# Editing a minibinder against a persimmon phosphotransfer protein

The chemical problem at this site was how to cover a helical surface where greasy and charged side chains lie close together. Burying leucine, isoleucine and phenylalanine is favorable, but a neighboring carboxylate gives up water at a cost unless it finds a new partner. The target was histidine-containing phosphotransfer protein 4-like from Diospyros lotus, possibly just one domain of it, and the binder was a 93-residue minibinder.

Target sequence: MDRRQLVSMRQSLFDEGFLGEKFDELRELQDDDFVEEIVTVFFAESAQSIQKIEKECVEITPIDFSKLNTYLHKIKGSCSSIGAKKVLNECLQFRVYCNAGYEEGCKIALQHLKKELSTLKEQLDAYFQHEFPQVRTQVEYWAADGLEY

Starting binder: MSEKDERYIKFLKRILKIMEKILKKLEKKVESDENDEDEFEDEYAFFDLLKSFFKLTVPRMSPESKKKVKKLEKQFEELKEEANEALEKFESR

The binder met the target mainly with its first two helices. All structures were computed, as was every verdict on whether an edit helped, hurt or made no difference; nothing was measured. Each trial edited the best design so far, called the baseline, and was compared with it.

## Trial 1: F11L

Binder Phe11, in helix 1, lay against target Asp33, Phe34 and Glu37. The predicted effect of F11L on binding was neutral, so the baseline stayed. Leucine kept the contact with target Phe34 and traded the two acids for Gln30, which suggested that an aromatic ring was not required here.

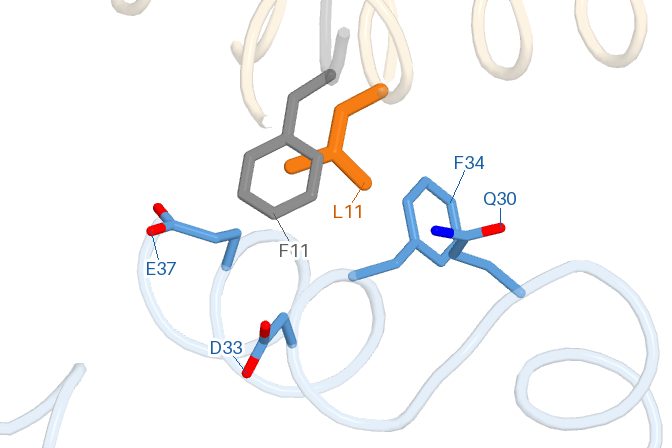
F11L near target Gln30, Asp33, Phe34 and Glu37, with the old side chain in gray, the new one in orange and target residues in blue. Each close-up shows one of several predicted models, with close polar atoms joined by dashes; a bond that most other predictions lack is treated as absent in the text.

## Trial 2: I18Q

Farther along helix 1, binder Ile18 rested on target Gln30 and Phe34. Predicted binding by the I18Q variant trailed that of the baseline, and the edit was dropped. The variant could not be placed reliably on the target. A polar amide was probably a poor substitute for hydrocarbon beside the phenyl ring.

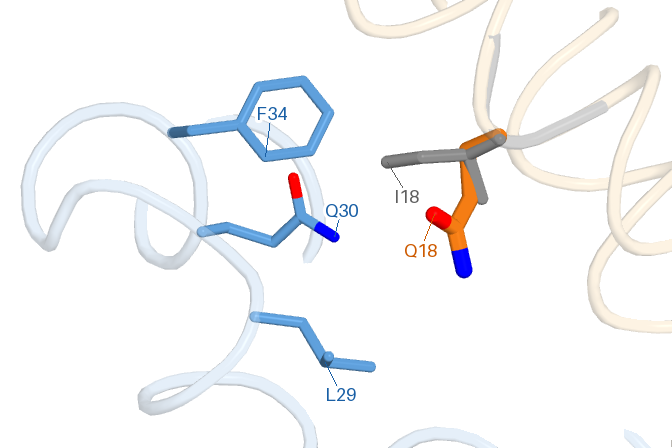
I18Q overlaid on the earlier pose, with target Leu29, Gln30 and Phe34.

## Trial 3: F11G/D42N

Binder Phe11 touched target Asp33, Phe34 and Glu37. Binder Asp42, in helix 2, formed a salt bridge with target Lys76, a hydrogen bond to Ser80 and a backbone hydrogen bond with Ser81. F11G/D42N was predicted to leave binding essentially unchanged and was not kept.

Gly11 made no lasting contact, and Asn42 retained only the bond to target Ser80. Binder Glu43 gained a salt bridge to target Lys22, while binder Arg7 lost one to Asp33. Neither the ring nor the charge seemed essential, although compensation could have hidden their separate costs.

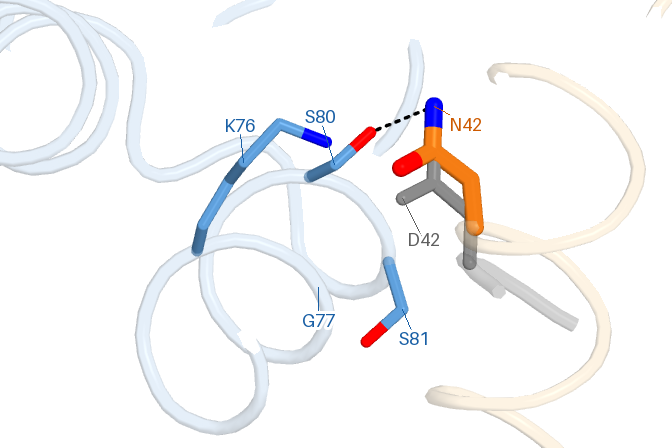
D42N with target Lys76, Gly77, Ser80 and Ser81.

## Trial 4: L49Y

Binder Leu49, in helix 2, nestled against target Ile38, Val41 and Phe42. Between the baseline and the L49Y variant, the better predicted binder was the baseline, which stayed. No dependable pose emerged for the variant. Tyrosine may have been too bulky for this nonpolar patch, or its hydroxyl may have lacked a partner.

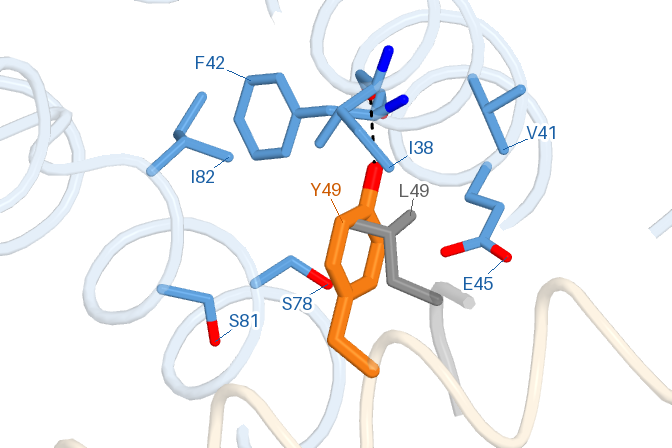
L49Y among target Ile38, Val41, Phe42 and neighboring residues.

## Trial 5: Y8N

Binder Tyr8, in helix 1, hydrogen-bonded to target Gln138 and leaned on Trp142. The computed effect of Y8N was positive, and the variant became the baseline.

Asparagine kept the bond to Gln138 but gave up Trp142. Binder Lys4 and Asp5 both reached target Tyr141, and binder Arg14 settled against Phe34. Binder Arg14 also lost a bond to the target Leu29 backbone, and binder Phe53 left Ile38. The smaller side chain perhaps let helix 1 seat more comfortably.

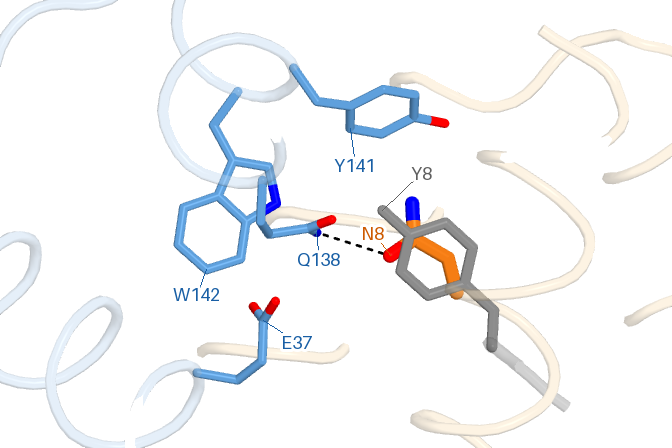
Y8N with target Glu37, Gln138, Tyr141 and Trp142.

## Trial 6: L56R

Binder Leu56, late in helix 2, now touched only target Trp142. Modelled binding by the L56R variant far surpassed that of the baseline, and the edit was carried forward.

Arginine lay against target Ala44 and Trp142, formed a salt bridge with Glu45, and hydrogen-bonded to Gln48 and the Tyr149 backbone. Binder Phe53 also picked up target Gln138. The likely explanation was that arginine's long stem preserved nonpolar contact while its guanidinium reached polar partners that leucine could not use.

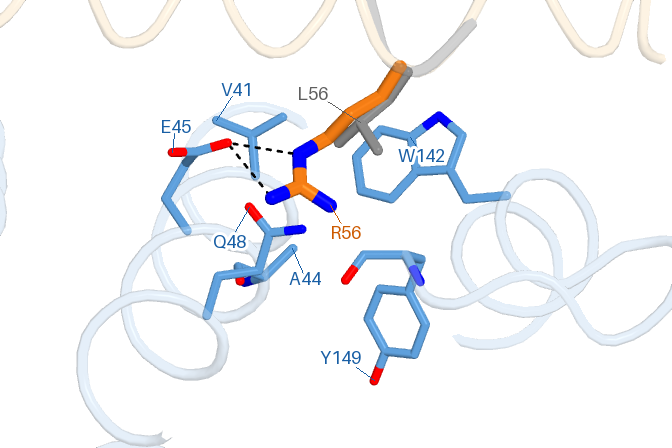
L56R with target Val41, Ala44, Glu45, Gln48, Trp142 and Tyr149.

## Trial 7: F46L

Binder Phe46, in helix 2, sat on target Leu26 and Ser81. F46L was expected to leave binding about where it was, and phenylalanine stayed.

Leucine kept both contacts and added target Ile38, but the pose moved. Binder Phe11 gained target Val41 and Trp142, binder Arg14 took over from Arg7 at target Glu37, and the contacts with target Tyr141 vanished. These gains and losses apparently balanced.

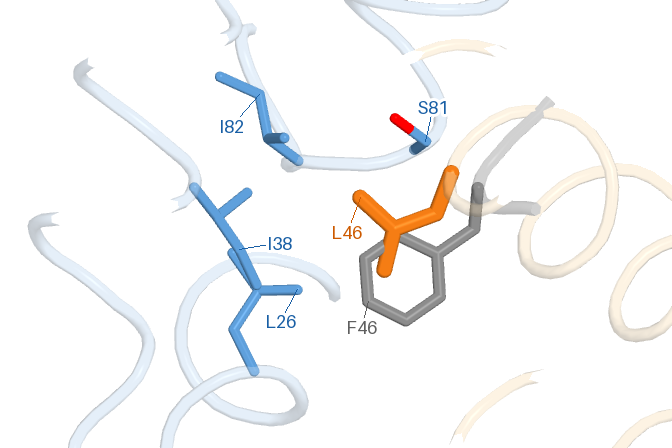
F46L with target Leu26, Ile38, Ser81 and Ile82.

## Trial 8: K10R

Binder Lys10, in helix 1, had paired with target Asp31 at the start but had no consistent partner in this baseline. Of the baseline and the K10R variant, the baseline was predicted to bind better and was retained.

Arginine found no stable partner either. Binder Lys4 and Asp5 lost target Tyr141, and binder Arg14 lost its salt bridge to Asp33. Local contacts did not explain why so conservative an edit had these effects.

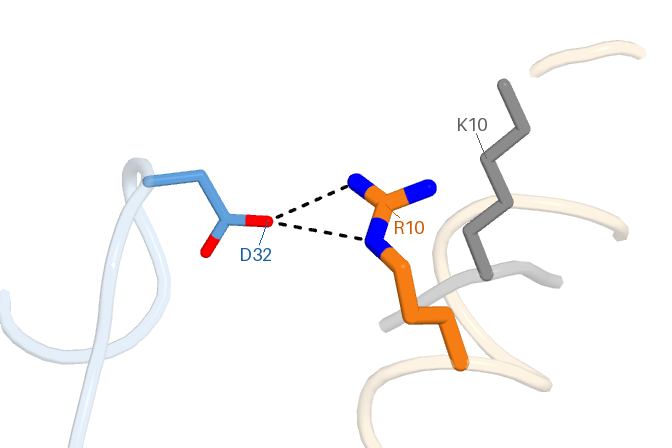
K10R near target Asp32.

## Trial 9: D42A/R56N

Binder Asp42 hydrogen-bonded to target Ser80, while binder Arg56 engaged target Ala44, Glu45, Gln48, Trp142 and Tyr149. The predicted effect of D42A/R56N was strongly negative, and both edits were discarded.

The variant had no trustworthy pose. Alanine lacks a hydrogen-bonding side chain, and asparagine lacks arginine's reach and charge, but this trial could not apportion the loss.

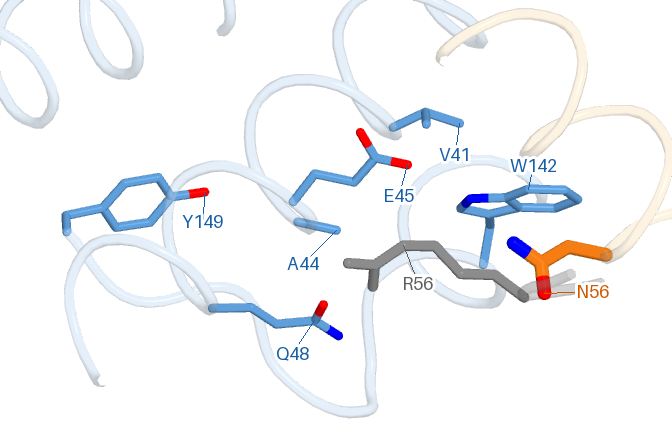
R56N, from the D42A/R56N variant, with target Ala44, Glu45, Gln48 and Trp142.

## Trial 10: R14S/R56N

Binder Arg14, in helix 1, lay against target Asp31 and Phe34 and formed salt bridges with Asp31 and Asp33. Binder Arg56 held its network around target Glu45. Computed binding by the R14S/R56N variant fell far behind that of the baseline, which stayed.

Again the binder's placement was uncertain. Removing two cations that faced acids was a plausible cause, but R56N had been part of the previous large loss too, so the cost of R14S remained unknown.

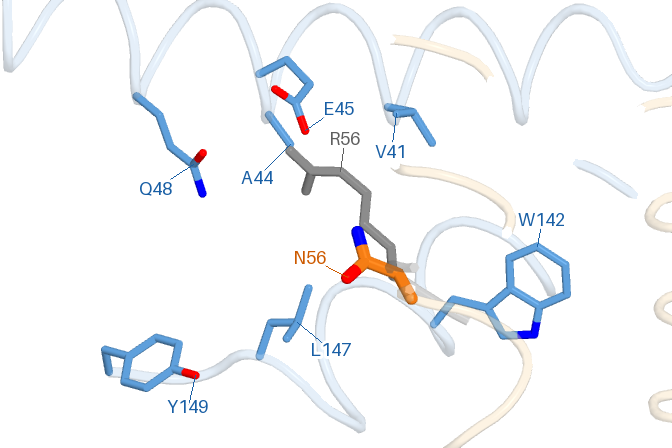
R56N, from the R14S/R56N variant, with target Ala44, Glu45, Gln48 and Trp142.

## Trial 11: M61Y

Binder Met61, in the loop after helix 2, only grazed target Tyr141. M61Y was predicted to weaken binding greatly and was rejected. No convincing pose was found, and such a faint original contact did not explain the loss. The rigid ring might have disturbed the binder's own packing.

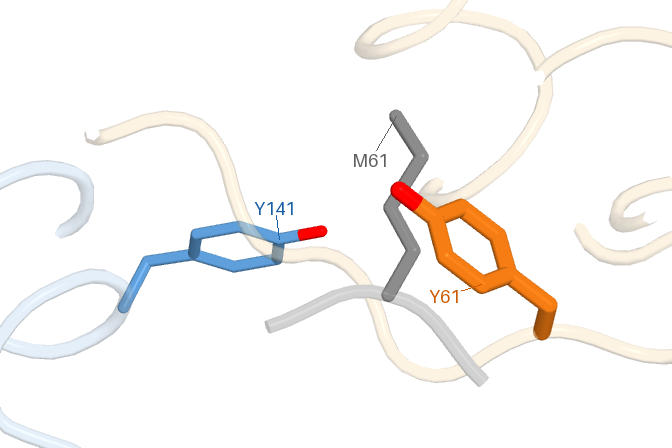
M61Y overlaid on the earlier pose, with target Tyr141.

## Trial 12: I15F/P59A

Binder Ile15, in helix 1, touched target Phe34, while binder Pro59, at the end of helix 2, had no regular contact. Of the baseline and the I15F/P59A variant, the baseline was by far the better predicted binder, and it stayed.

Phe15 reached target Phe34 and Ile38, and Ala59 still had no steady partner. Binder Ile18 and Asp42 added contacts, whereas binder Asp5, Arg7 and Phe53 lost target Tyr141, Glu37 and Gln138, respectively. The larger ring may have tilted the binder, or losing proline may have changed the helix end; the two could not be separated.

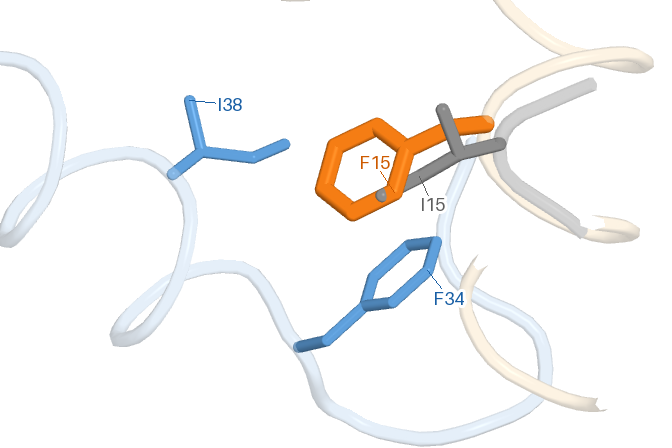
I15F with target Phe34 and Ile38.

## Trial 13: F11I

Binder Phe11 still lay on target Asp33, Phe34 and Glu37. The modelled effect of F11I was neutral, leaving the baseline in place. Isoleucine touched only Glu37, and binder Arg14 lost its salt bridge to target Asp33. Along with the leucine and glycine variants, this suggested a tolerant position.

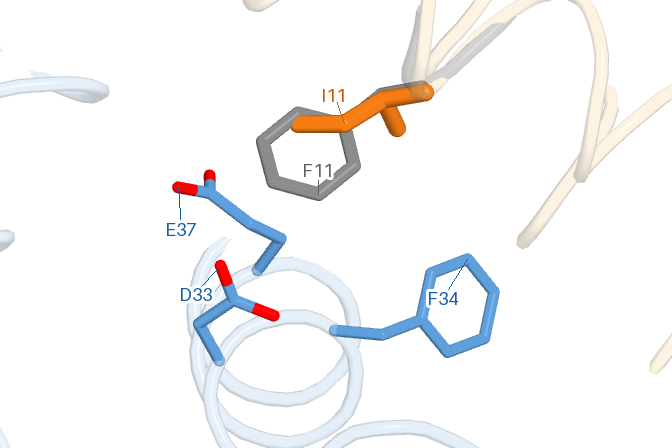
F11I with target Asp33, Phe34 and Glu37.

## Trial 14: S52Q/F53A

In helix 2, binder Ser52 touched and hydrogen-bonded to target Glu45, and binder Phe53 spread across target Glu37, Val41, Gln138 and Trp142. Predicted binding by the S52Q/F53A variant exceeded that of the baseline, and both edits were adopted.

Gln52 rested on Glu45 without the hydrogen bond, and Ala53 touched only Val41. Binder Phe11 gained target Ile38, and binder Phe46 gained a backbone hydrogen bond with Ser81. Binder Asp5, Phe11 and Ile15 lost target Tyr141, Asp33 and Phe34, respectively. Removing the ring may have let the helices settle better, though neither edit was tested alone.

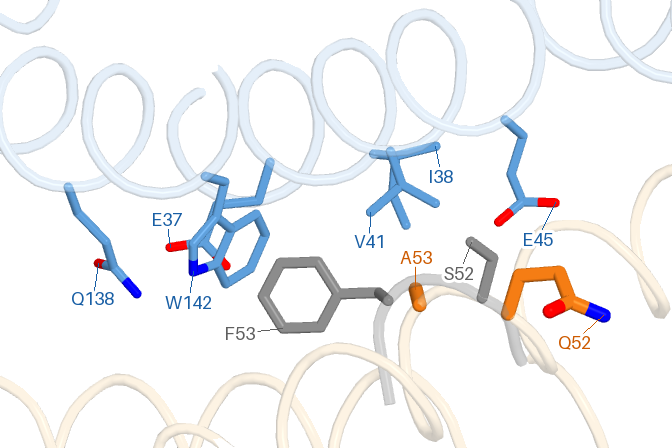
S52Q/F53A with target Glu37, Ile38, Val41, Glu45, Gln138 and Trp142.

## Trial 15: I18R

Binder Ile18 now touched just target Phe34. I18R was predicted to weaken binding sharply and was set aside. Arginine merely brushed target Leu29 and Gln30. As with glutamine, the likely trouble was trading a compact hydrophobe for a polar group, and arginine formed no salt bridge to compensate.

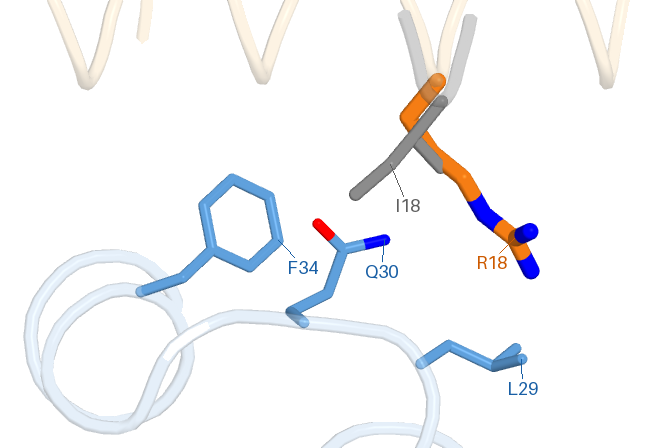
I18R with target Leu29, Gln30 and Phe34.

## Trial 16: R56N

Binder Arg56 lay on target Ala44, paired with Glu45 and hydrogen-bonded to Gln48. Between the baseline and the R56N variant, the predictions favored the baseline by a wide margin, so arginine stayed.

Asparagine hardly reached target Val41. Binder Glu41 and Asp42 gained target His73 and Lys76, while the new contacts of binder Phe11 and Phe46 from trial 14 disappeared. With the edit now isolated, the loss of reach and charge at position 56 looked sufficient to explain trials 9 and 10 as well.

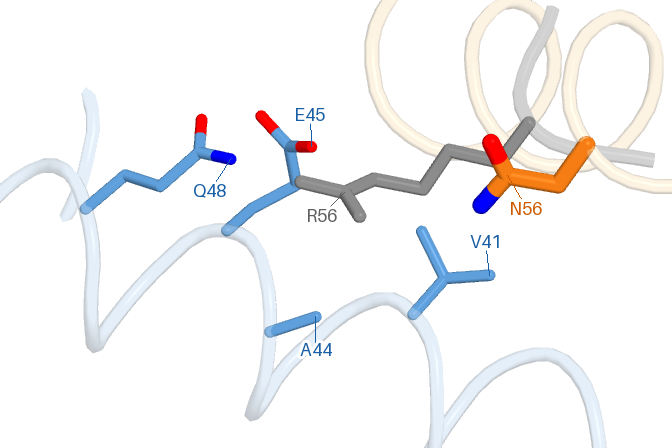
R56N with target Val41, Ala44, Glu45 and Gln48.

## Trial 17: F11L/R14K

Binder Phe11 touched target Phe34, Glu37 and Ile38. Binder Arg14 lay against target Gln30 and Phe34, hydrogen-bonded to Gln30, and bridged Asp31 and Asp33. The computed effect of F11L/R14K was negative, and the pair was dropped.

Leu11 lost Ile38, Lys14 kept only the salt bridge to Asp31, and binder Leu50 gained target Phe34. Lysine's single ammonium group probably could not serve as many partners as a guanidinium. That made R14K the likelier cause, but F11L had been neutral only on an earlier baseline and could not be cleared.

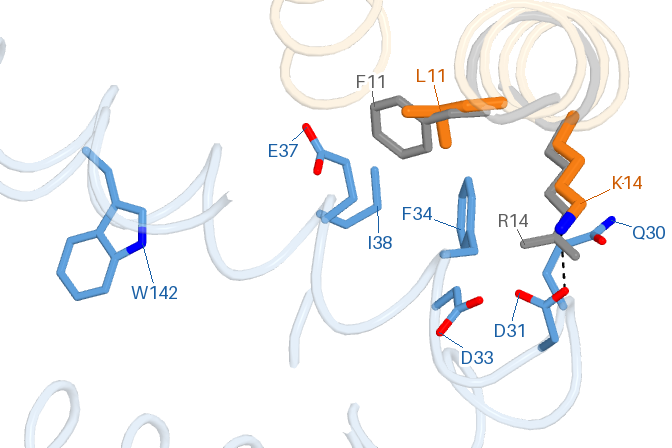
F11L/R14K with target Gln30, Asp31, Asp33, Phe34, Glu37 and Ile38.

## The resulting design

The best design carried Y8N/S52Q/F53A/L56R. It was predicted to bind far better than the start, with a confidently modelled interface.

Final binder: MSEKDERNIKFLKRILKIMEKILKKLEKKVESDENDEDEFEDEYAFFDLLKQAFKRTVPRMSPESKKKVKKLEKQFEELKEEANEALEKFESR

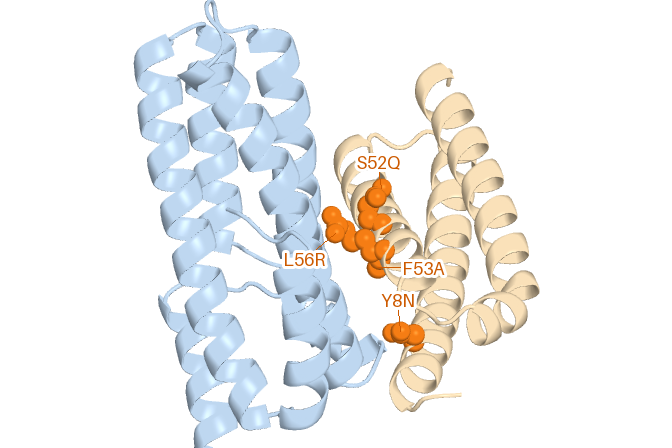
The final complex, with the target in pale blue, the binder in pale orange and side chains that differ from the start as orange spheres.

## What the target wants from a binder

The predictions favored a nonpolar center flanked by arginines. The best-supported preference was binder Arg56, long and cationic enough to reach target Glu45 and Gln48. On the other flank, binder Arg14 engaged target Gln30, Asp31 and Asp33, although it was never edited alone.

In the center, they favored aliphatic side chains at binder position 18, against target Phe34, and position 49, against Ile38 and Phe42. Binder position 46 accepted phenylalanine or leucine over target Leu26, and position 11 was permissive. Binder Ala45 and Leu50 also made contact, with Arg7 and Arg60 at the rim, but these four went untested.

Larger contact surfaces were not always rewarded: the predictions preferred asparagine to tyrosine at binder position 8, and alanine to phenylalanine at 53 when accompanied by Gln52. They argued against polar residues at 18, tyrosine at 49 or 61, asparagine at 56, arginine at 10, and the I15F/P59A and F11L/R14K pairs.